Antibody Fv substitutions against an HdeA/HdeB family chaperone

The site on this HdeA/HdeB family chaperone from Aestuariivirga sp. posed a mixed chemical problem. Its helices presented aliphatic and aromatic side chains among small polar ones, and its loops carried acidic groups. A binder had to cover nonpolar surface without stranding polar groups away from water. All structures and binding effects described here were computed, and none was measured.

Target sequence: MTMQRTLAAAAISALAFAMPAAAETVDMATVKCAELETMKEDEVNFMFSWLLGYAGGQASDTTIDLGSMDSVGKSIGEYCAENPDVGLVSAVTYVLSE

Starting Fv: VH: QVQLQESGPGLVKPSETLSLTCTVSGGSINGLLILWGWIRQPPGKGLEWIGSILNGEITDYNPSLKSRVTISVDTSKNQFSLKMNSMTAADTAVYYCARATLTITLKNLRLRSQPEIYWGQGTLVTVSS VL: QSALTQPPSVSGAPGQRVAISCTGSSANIGGGYDVHWYQQLPRTAPKLLIYGNSNRASGVPDRFSGSQSGTSASLVITGLQPEDEADYFCQSSKGSARILVFGTGTKVTVL

Predicted starting complex, target first:
Amino acid sequence: MTMQRTLAAAAISALAFAMPAAAETVDMATVKCAELETMKEDEVNFMFSWLLGYAGGQASDTTIDLGSMDSVGKSIGEYCAENPDVGLVSAVTYVLSE
Amino acid sequence: QVQLQESGPGLVKPSETLSLTCTVSGGSINGLLILWGWIRQPPGKGLEWIGSILNGEITDYNPSLKSRVTISVDTSKNQFSLKMNSMTAADTAVYYCARATLTITLKNLRLRSQPEIYWGQGTLVTVSS
Amino acid sequence: QSALTQPPSVSGAPGQRVAISCTGSSANIGGGYDVHWYQQLPRTAPKLLIYGNSNRASGVPDRFSGSQSGTSASLVITGLQPEDEADYFCQSSKGSARILVFGTGTKVTVL
């Protein structure tokens, strides 16, 4: 399953899945590209939605380009496959700044 | 208010390596969506972008300088650095460290609004025997 | 990597209008990358003047305005003042928002 299609669908439905156990926290800055390969589909969709919300929160615009989401997700997946040791937040920023 | 200050030698001999450090204060170097970079200006001439590092991980360099430039981050000191090998008289310039924040909107997920630059104070580096 | 082209100098009397062109290509300004403008007083760091083609930075007087069309941009100073005598640089990106390119610089002289 390509990350593009799953991420677009899951971004809309991501609010429905359970959060990690209450005793566990994650510093998103430490999540590496390589970890995408071991994530469940729901986790990937949640992470992508979170990263887009974080990036969008830096801007004053409340609109979103749903038409480009599959293309962006594919680009992030391709970058991460070639760059497993790079931070996921950095990979997203790199792809969006191309 | 984020402030940038260059430090390093003002005089470098030909063929030696320049090593400059930029100290960041009033904010963390670990910010996301931030480019930390170096720009130089020979006396009486224009500005030349040397390179930058995104989030401490992803470097981009001016192709004309790439073979002799390294940019790195020391997060424990809130600093980033420039090393430039094989200095010549042509490398005499004021060297600026710089901060640029990428602006990304979800309306257009492929960025075309590039960052504006906030400059350090500048440090003159002279390459002379 | 090529620079954006600016006239080397422009001049005007106090109160007059001067315009500074910044000429790029389809790879930079024409590719939709914004243009920023910096003012540099003697022996000082450049200071942001105009960002995002036409927005004035905080504290910048109304007499400074910027515009962009096609592959080029323009900085206009109306009501020229003696303190406007400085070097002016445009800046954009090429191929990626992370890859910066500067204009060749323009010296503004107030007569």
């Amino acid at each position: 399953m390509t990350m593009q299609r799953t991420l677009a669908a899951a971004a809309i439905s991501a609010l429905a899945f359970a959060m990690p156990a209450a005793a566990e926290t994650v510093d998103m800055a430490t999540v590496k590209c390589a970890e995408l390969e071991t994530m469940k589909e729901d986790e990937v969709n949640f992470m992508f939605s979170w990263l887009l919300g974080y990036a969008g929160g830096q801007a004053s615009d409340t609109t979103i380009d749903l038409g480009s989401m599959d293309s962006v997700g594919k680009s992030i997946g391709e970058y991460c496959a070639e760059n497993p040791d790079v931070g996921l937040v950095s990979a997203v920023t790199y792809v969006l700044s191309e | 208010q984020v402030q940038l200050q260059e430090s390093g030698p003002g005089l470098v001999k030909p063929s030696e390596t320049l090593s400059l450090t930029c100290t960041v204060s009033g904010g963390s170097i670990n910010g996301l969506l931030i480019l930390w970079g170096w720009i130089r200006q020979p006396p009486g001439k224009g500005l030349e972008w040397i390179g930058s590092i995104l989030n401490g991980e992803i470097t981009d360099y001016n192709p004309s300088l790439k073979s002799r430039v390294t940019i790195s981050v020391d997060t424990s000191k809130n600093q980033f650095s420039l090393k430039m090998n094989s200095m010549t008289a042509a490398d005499t310039a004021v060297y600026y460290c710089a901060r640029a924040t990428l602006t990304i909107t979800l309306k257009n997920l492929r960025l075309r609004s590039q960052p504006e630059i906030y400059w350090g104070q500048g440090t003159l580096v002279t390459v002379s025997s | 990597q090529s620079a954006l082209t600016q006239p080397p100098s422009v001049s005007g009397a106090p109160g007059q209008r001067v315009a500074i062109s910044c000429t790029g290509s389809s790879a930079n300004i024409g590719g939709g990358y914004d243009v920023h403008w910096y003012q540099q007083l003697p022996r000082t760091a450049p200071k942001l003047l105009i960002y995002g083609n036409s927005n004035r930075a905080s504290g910048v007087p109304d007499r400074f305005s910027g515009s962009q069309s096609g592959t080029s941009a323009s900085l206009v100073i109306t009501g020229l003042q003696p303190e406007d005598e400085a070097d002016y640089f445009c800046q954009s990106s090429k191929g990626s928002a992370r890859i910066l390119v500067f204009g060749t610089g323009t010296k503004v002289t107030v007569l």

Binder residues are marked HC (heavy chain) or LC (light chain), and unmarked residues belong to the target. Numbering is sequential along each chain. The starting Fv served as the first lead.

1. The first mutant had asparagine in place of HC Thr105, arginine in place of HC Lys107 and phenylalanine in place of HC Leu111, all in CDR-H3. The threonine had grazed Asp61, the lysine had made a backbone hydrogen bond with Thr63, and the leucine had rested against Leu96 and Ser97. The modelled interface improved, and this mutant became the current lead. The arginine formed a salt bridge with Asp61 and hydrogen-bonded to Thr63, the phenylalanine reached additionally to Ala55 and Thr93, and the asparagine made no lasting contact. Charge pairing and broader nonpolar coverage may both have contributed.

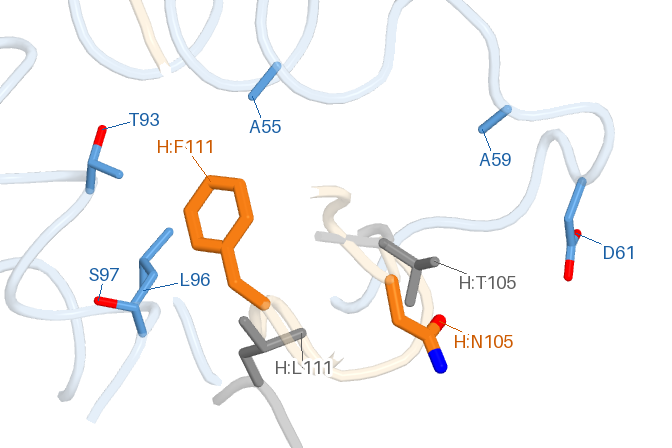
Phenylalanine in place of HC Leu111 and asparagine in place of HC Thr105 near Ala55, Asp61, Thr93 and Leu96, with old side chains gray, new ones orange and target residues blue. These views use one predicted model apiece and draw its polar contacts as dashes; the discussion ignores those that don't recur across predictions.

2. Lysine was put in place of HC Arg107, which engaged Asp61 and Thr63, and leucine in place of HC Phe111, which spanned Ala55, Thr93, Leu96 and Ser97. The mutant was predicted to bind more weakly than the current lead. Lysine kept the salt bridge but lost Thr63, and leucine lost Ala55. Since HC Asn105 remained, at least one of the two larger side chains evidently mattered.

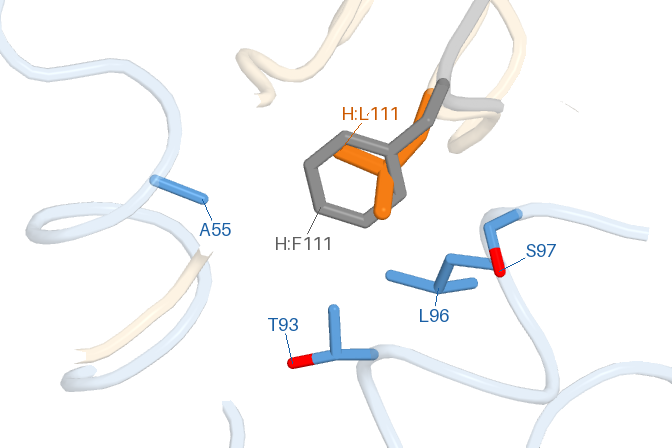
Leucine in place of HC Phe111, with Ala55, Thr93, Leu96 and Ser97.

3. In CDR-H2, leucine went in place of HC Asn55 and glutamine in place of HC Glu57. Both old residues had hydrogen-bonded to Ser90, and the glutamate also to the Gly87 backbone. The pair was predicted to be harmful. Glutamine preserved those bonds and added one to the Asp85 backbone, while leucine lay against Val89 and Ser90. The loss of the asparagine's hydrogen bond or the glutamate's charge may have been responsible.

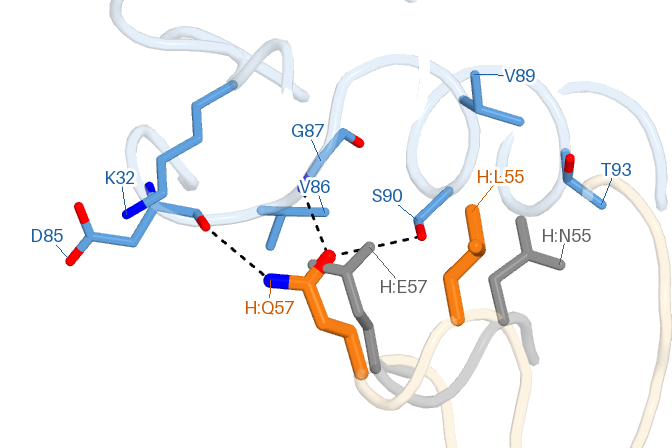
Glutamine in place of HC Glu57 and leucine in place of HC Asn55, near Asp85, Gly87, Val89 and Ser90.

4. Histidine was introduced in place of both HC Leu33, a CDR-H1 residue touching Tyr54, Ala55 and Thr93, and HC Glu57, the partner of Gly87 and Ser90. By the model, this mutant was much less likely to bind. HC His33 reached Val89 and hydrogen-bonded to Thr93, but HC His57 only brushed the glutamate's former partners. Burying a polar ring in a largely nonpolar patch could have compounded the lost bonds.

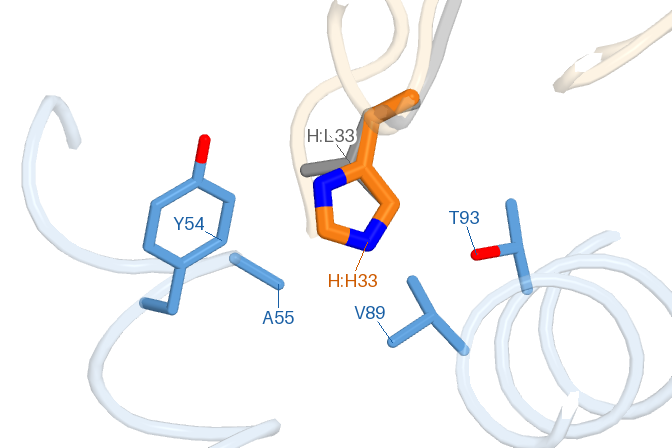
Histidine in place of HC Leu33, with Tyr54, Ala55, Val89 and Thr93.

5. CDR-L3 received arginine in place of LC Gly95, which skimmed Glu98, and tyrosine in place of LC Arg98, which hydrogen-bonded to Ser97 and the Tyr94 backbone and paired with Glu98. The modelled interface deteriorated. Tyrosine still touched Tyr94 and Ser97 but made none of the polar bonds, and the new arginine hardly engaged the target. LC Ser96 also lost its bond to Ser97, so the added bulk may have disturbed the loop.

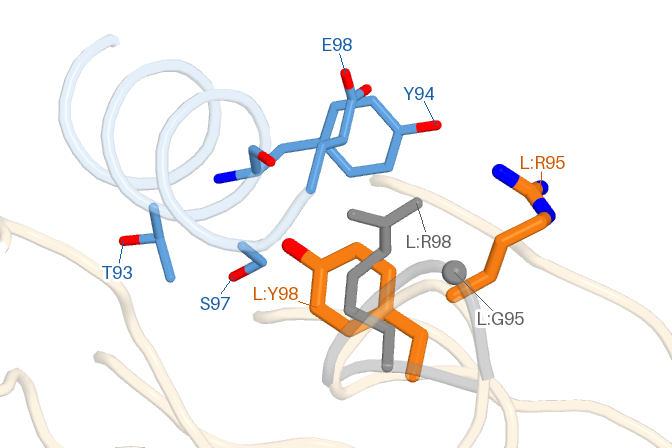
Tyrosine in place of LC Arg98 and arginine in place of LC Gly95, near Tyr94, Ser97 and Glu98.

6. This mutant combined aspartate in place of HC Glu57 with glycine in place of both HC Arg112 and LC Ala97. The glutamate had contacted Val86, Gly87 and Ser90, the arginine had no stable partner, and the alanine had a backbone hydrogen bond with Ser97. Binding was predicted to be much weaker. Aspartate retained the hydrogen bonds but left Val86, and neither glycine held the target. Glycine's flexibility may have loosened both CDR3 loops.

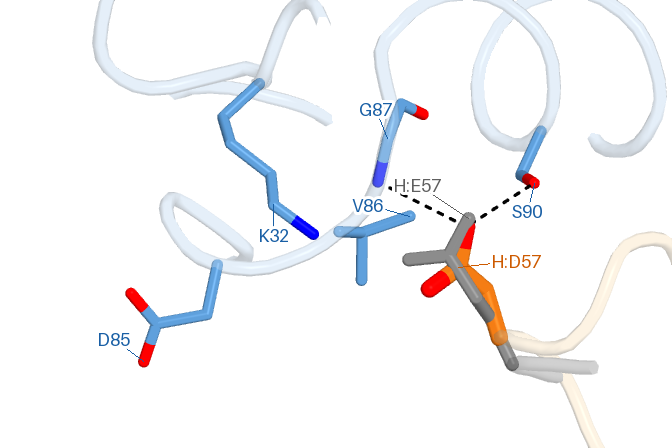
Aspartate in place of HC Glu57, with Val86, Gly87 and Ser90.

7. Tyrosine in place of HC Leu54, which lay against Thr93 and Tyr94, was tested alone. It was predicted to be harmful. The ring kept those neighbors, reached Ser90 and hydrogen-bonded to Thr93, while LC Arg98 lost its packing against Ser97. The contacts did not clearly explain the result, although the larger, more polar side chain may have fitted less well.

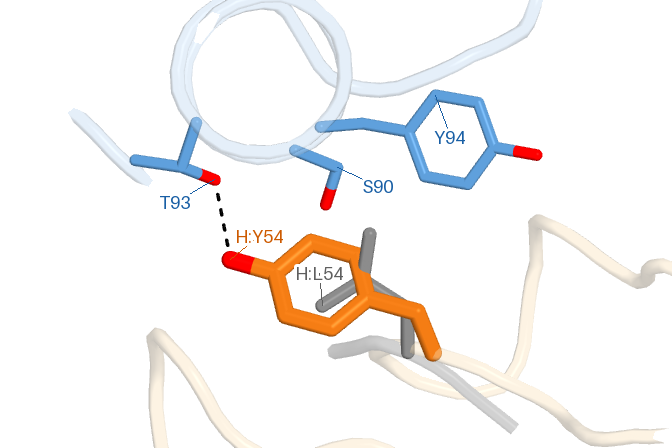
Tyrosine in place of HC Leu54, with Ser90, Thr93 and Tyr94.

8. Tyrosine in place of HC Glu57 was combined with histidine in place of HC Asn108 and valine in place of LC Arg98. The glutamate had bonded to Gly87 and Ser90, the asparagine had grazed Asp65, and the arginine had engaged Tyr94, Ser97 and Glu98. The set was predicted to be harmless but offered no gain, so the current lead stayed. Tyrosine covered Val86, Gly87 and Ser90, valine touched only Tyr94, and histidine had no steady partner. New contacts elsewhere, including a hydrogen bond from HC Asp60 to Tyr94, may have offset the lost polar bonds.

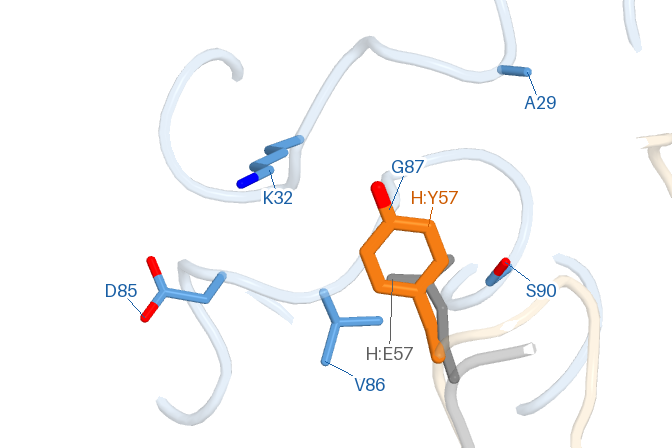
Tyrosine in place of HC Glu57, with Val86, Gly87 and Ser90.

9. Phenylalanine in place of HC Leu33, the neighbor of Tyr54, Ala55 and Thr93, was a single substitution. The mutant was predicted to bind more tightly and became the current lead. The ring kept the leucine's contacts and added Val89, while HC Leu109 settled against Ser68 and Val72. Phenylalanine probably filled this patch more completely without bringing in histidine's polarity.

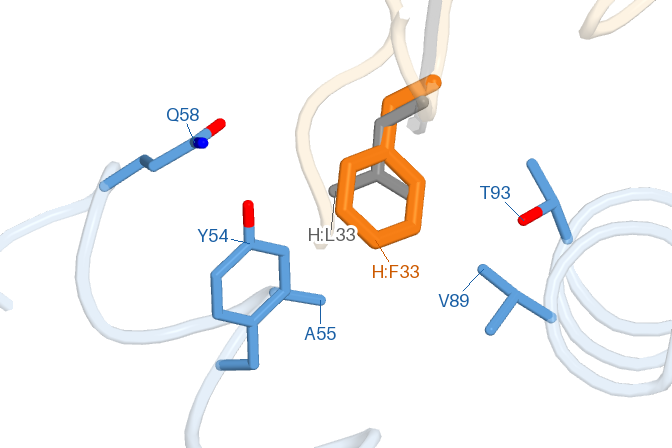
Phenylalanine in place of HC Leu33, with Tyr54, Ala55, Val89 and Thr93.

10. Glutamine went in place of HC Ile58, aspartate in place of HC Leu109 and asparagine in place of LC Tyr33. The isoleucine had covered Val86, Ser90 and Tyr94, the leucine had covered Ser68, Met69 and Val72, and the tyrosine had brushed Glu98. The modelled interface deteriorated sharply. Glutamine hydrogen-bonded to Thr93 but left Val86 and Ser90, and asparagine made no lasting contact. Aspartate bonded to Ser68 but lost Met69 and sat near the like-charged Asp65. Repulsion and reduced nonpolar burial probably outweighed the new bonds.

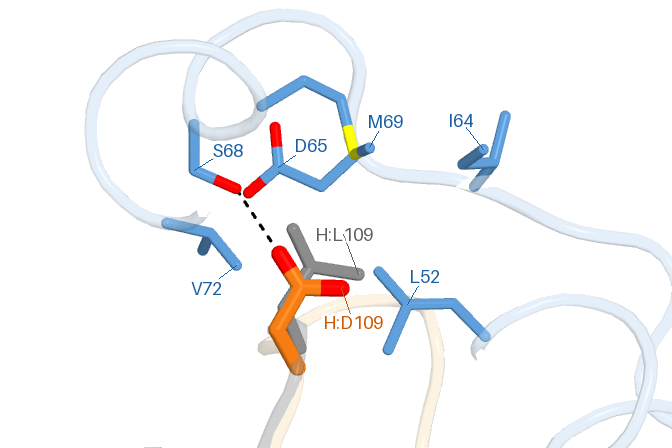
Aspartate in place of HC Leu109, with Asp65, Ser68, Met69 and Val72.

11. The next mutant carried isoleucine in place of HC Ala100, which had no stable target contact, and leucine in place of HC Ile104, which touched Ala55. It was more likely to bind, by the model, and became the current lead. Leucine extended across Leu52, Ala55 and Gly56, perhaps because its branch point, farther from the backbone, suited this shallow surface. HC Ile100 stayed clear of the target, though it could have helped by supporting the loop.

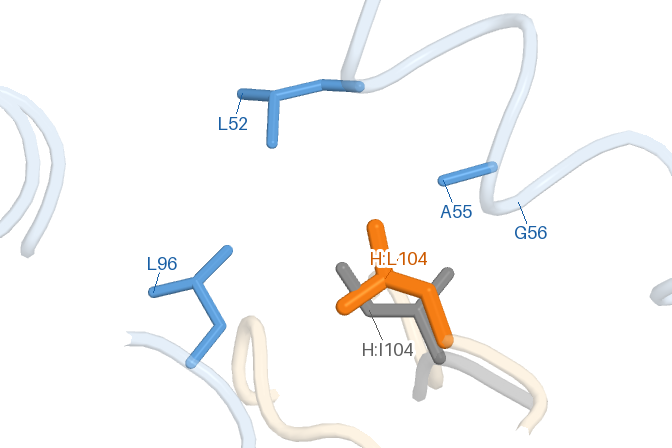
Leucine in place of HC Ile104, with Leu52, Ala55 and Gly56.

12. Threonine was put in place of HC Ile58, and leucine in place of both HC Arg107 and HC Arg110. These had respectively covered Val86, Ser90 and Tyr94, bonded to Asp61 and Thr63, and skimmed Leu96 and Glu98. The combination was predicted to be very harmful. Threonine only grazed Val86, HC Leu107 touched Thr63 without polar bonds, and HC Leu110 remained peripheral. The loss of both a nonpolar contact and a salt bridge was the likely cause.

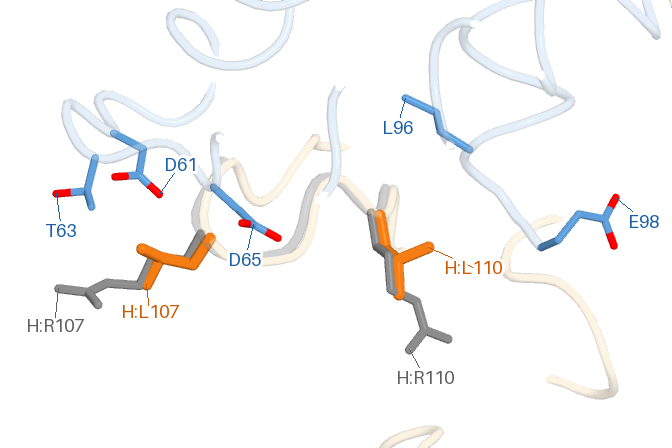
Leucine in place of HC Arg107 and HC Arg110, near Asp61, Thr63, Leu96 and Glu98.

13. Asparagine in place of HC Thr103, which brushed Gln58, accompanied lysine in place of LC Arg98, the partner of Tyr94, Ser97 and Glu98. Weaker binding was predicted. Asparagine had no steady contact, and lysine lay along Tyr94 and Ser97 without the hydrogen bonds or salt bridge. Positive charge alone thus did not reproduce arginine's contacts, but valine had been tolerated there in mutant 8, so the cause remained uncertain.

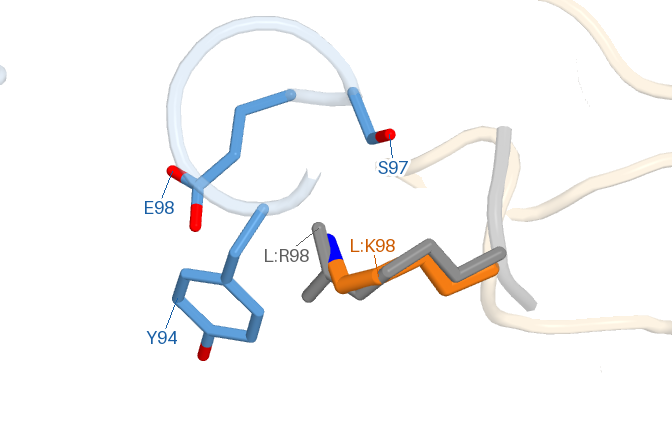
Lysine in place of LC Arg98, with Tyr94, Ser97 and Glu98.

14. Phenylalanine went in place of HC Ile58, which covered Val86, Ser90 and Tyr94, and glutamine in place of LC Ser96, which hydrogen-bonded to the Ser97 backbone. The model made this mutant far less likely to bind. The ring missed Val86, and glutamine lost the serine's bond. HC Leu54 also left Tyr94 and LC Arg98 lost its salt bridge, suggesting that the larger side chains displaced their neighbors.

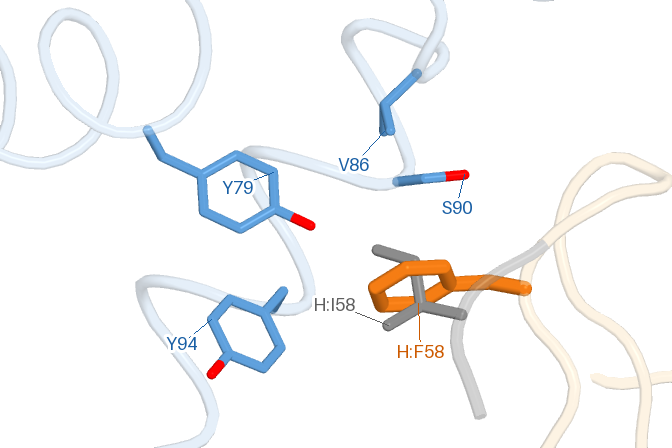
Phenylalanine in place of HC Ile58, with Val86, Ser90 and Tyr94.

15. Leucine in place of HC Phe33 was paired with methionine in place of LC Arg98. The phenylalanine had spanned Tyr54, Ala55, Val89 and Thr93, and the arginine had bonded to Tyr94, Ser97 and Glu98. Predicted binding was essentially unchanged, and the current lead was kept. Leucine lost Val89, and methionine touched Tyr94 and Ser97 without polar bonds. New hydrogen bonds from HC Leu104 and HC Arg112 to the backbones of Ala55 and Glu98, respectively, may have compensated.

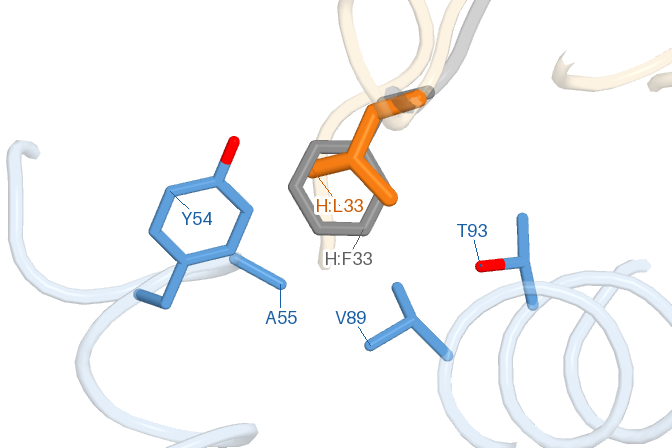
Leucine in place of HC Phe33, with Tyr54, Ala55, Val89 and Thr93.

16. Tyrosine in place of HC Glu57, which bonded to Gly87 and Ser90, was combined with valine in place of HC Ile58, which covered Val86, Ser90 and Tyr94. The modelled interface deteriorated greatly. Tyrosine lay much as in mutant 8, valine reached only Tyr94, and LC Ala97 lost Ser97. Because the tyrosine had been tolerated earlier, the shorter valine was the likelier cause, though it was not tested alone.

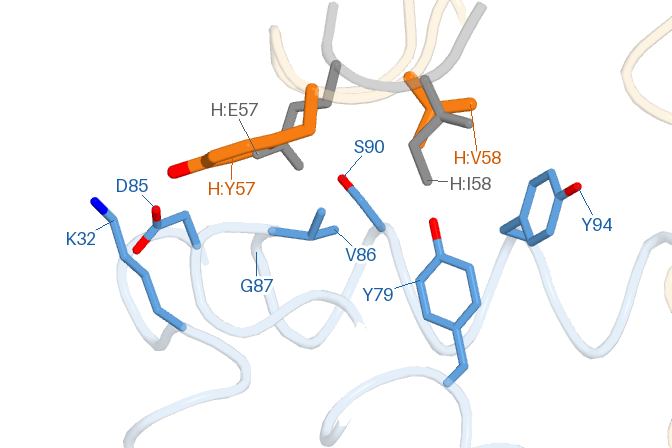
Tyrosine in place of HC Glu57 and valine in place of HC Ile58, near Val86, Gly87, Ser90 and Tyr94.

17. Leucine in place of HC Phe111, which spanned Ala55, Thr93, Leu96 and Ser97, was examined by itself. The mutant was predicted to bind more weakly. Leucine touched only Leu96 and no longer made the backbone hydrogen bond to it. The ring therefore appeared to matter in its own right, probably by bridging two helices.

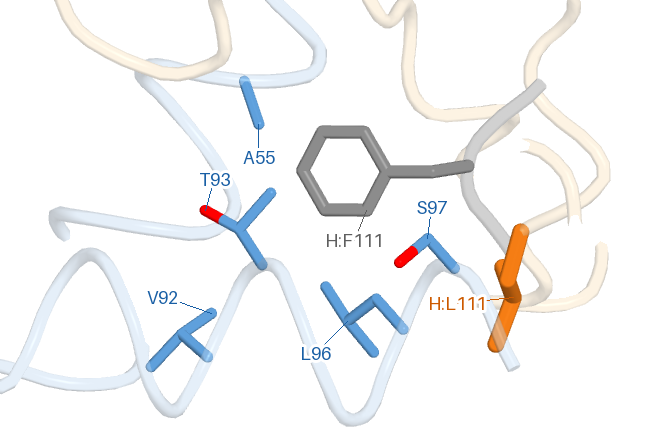
Leucine in place of HC Phe111, with Ala55, Thr93, Leu96 and Ser97.

18. Threonine went in place of HC Leu106, which nestled against Leu52, Gly56 and Ile64, and histidine in place of HC Phe111, which bridged Ala55 and the Thr93 to Ser97 stretch. These substitutions were predicted to be harmful. Threonine kept a backbone bond with Asp65, touched Ala55 and bonded to the Thr63 backbone, but lost the leucine's packing partners. Histidine made no lasting contact, and HC Leu104 left Leu52 and Gly56. Polar side chains seemed poorly suited to this nonpolar surface.

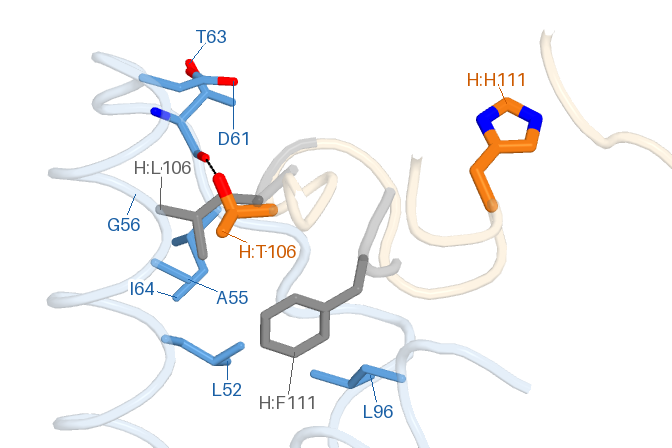
Threonine in place of HC Leu106 and histidine in place of HC Phe111, near Leu52, Ala55, Ile64 and Leu96.

The best design overall was mutant 11, which carried HC Phe33, Ile100, Leu104, Asn105, Arg107 and Phe111 with an unchanged LC. It was predicted to bind far more tightly than the starting Fv, and its interface was modelled with confidence.

Final Fv: VH: QVQLQESGPGLVKPSETLSLTCTVSGGSINGLFILWGWIRQPPGKGLEWIGSILNGEITDYNPSLKSRVTISVDTSKNQFSLKMNSMTAADTAVYYCARITLTLNLRNLRFRSQPEIYWGQGTLVTVSS VL: QSALTQPPSVSGAPGQRVAISCTGSSANIGGGYDVHWYQQLPRTAPKLLIYGNSNRASGVPDRFSGSQSGTSASLVITGLQPEDEADYFCQSSKGSARILVFGTGTKVTVL

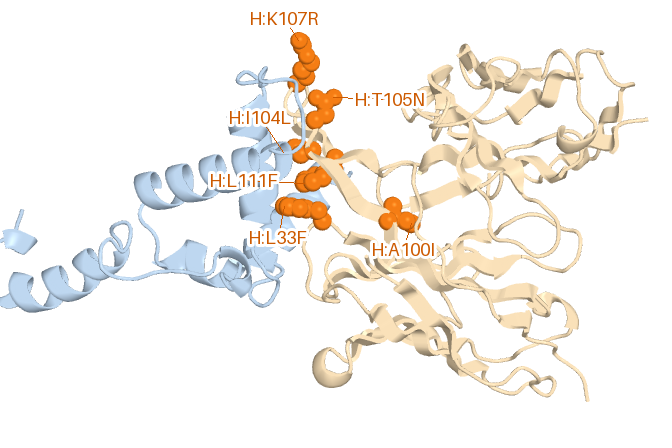
The final complex, with the target pale blue, the binder pale orange and side chains that differ from the start as orange spheres.

The predictions favored nonpolar coverage of the target's helices, bordered by polar bonds to its loops. Phenylalanine was preferred at HC 33, over Tyr54 and Val89, and at HC 111, between Ala55 and Leu96, each supported by a single substitution. Leucine suited HC 54 beside Thr93 and Tyr94, HC 104 and HC 106 around Leu52 and Gly56, and HC 109 near Met69 and Val72. Every mutant that replaced HC Ile58 fared far worse, although each also carried other changes.

Among polar contacts, the predictions favored HC Arg107 against Asp61 and Thr63. The best design also kept HC Asn55 and HC Glu57 at Ser90, and LC Ser96 and LC Ala97 at Ser97. HC Glu57 and LC Arg98 were well connected but replaceable in some combinations. The predictions argued against polar residues on the nonpolar patches, a carboxylate near Asp65, tyrosine at HC 54 and, less certainly, glycine substitutions in the CDR3 loops.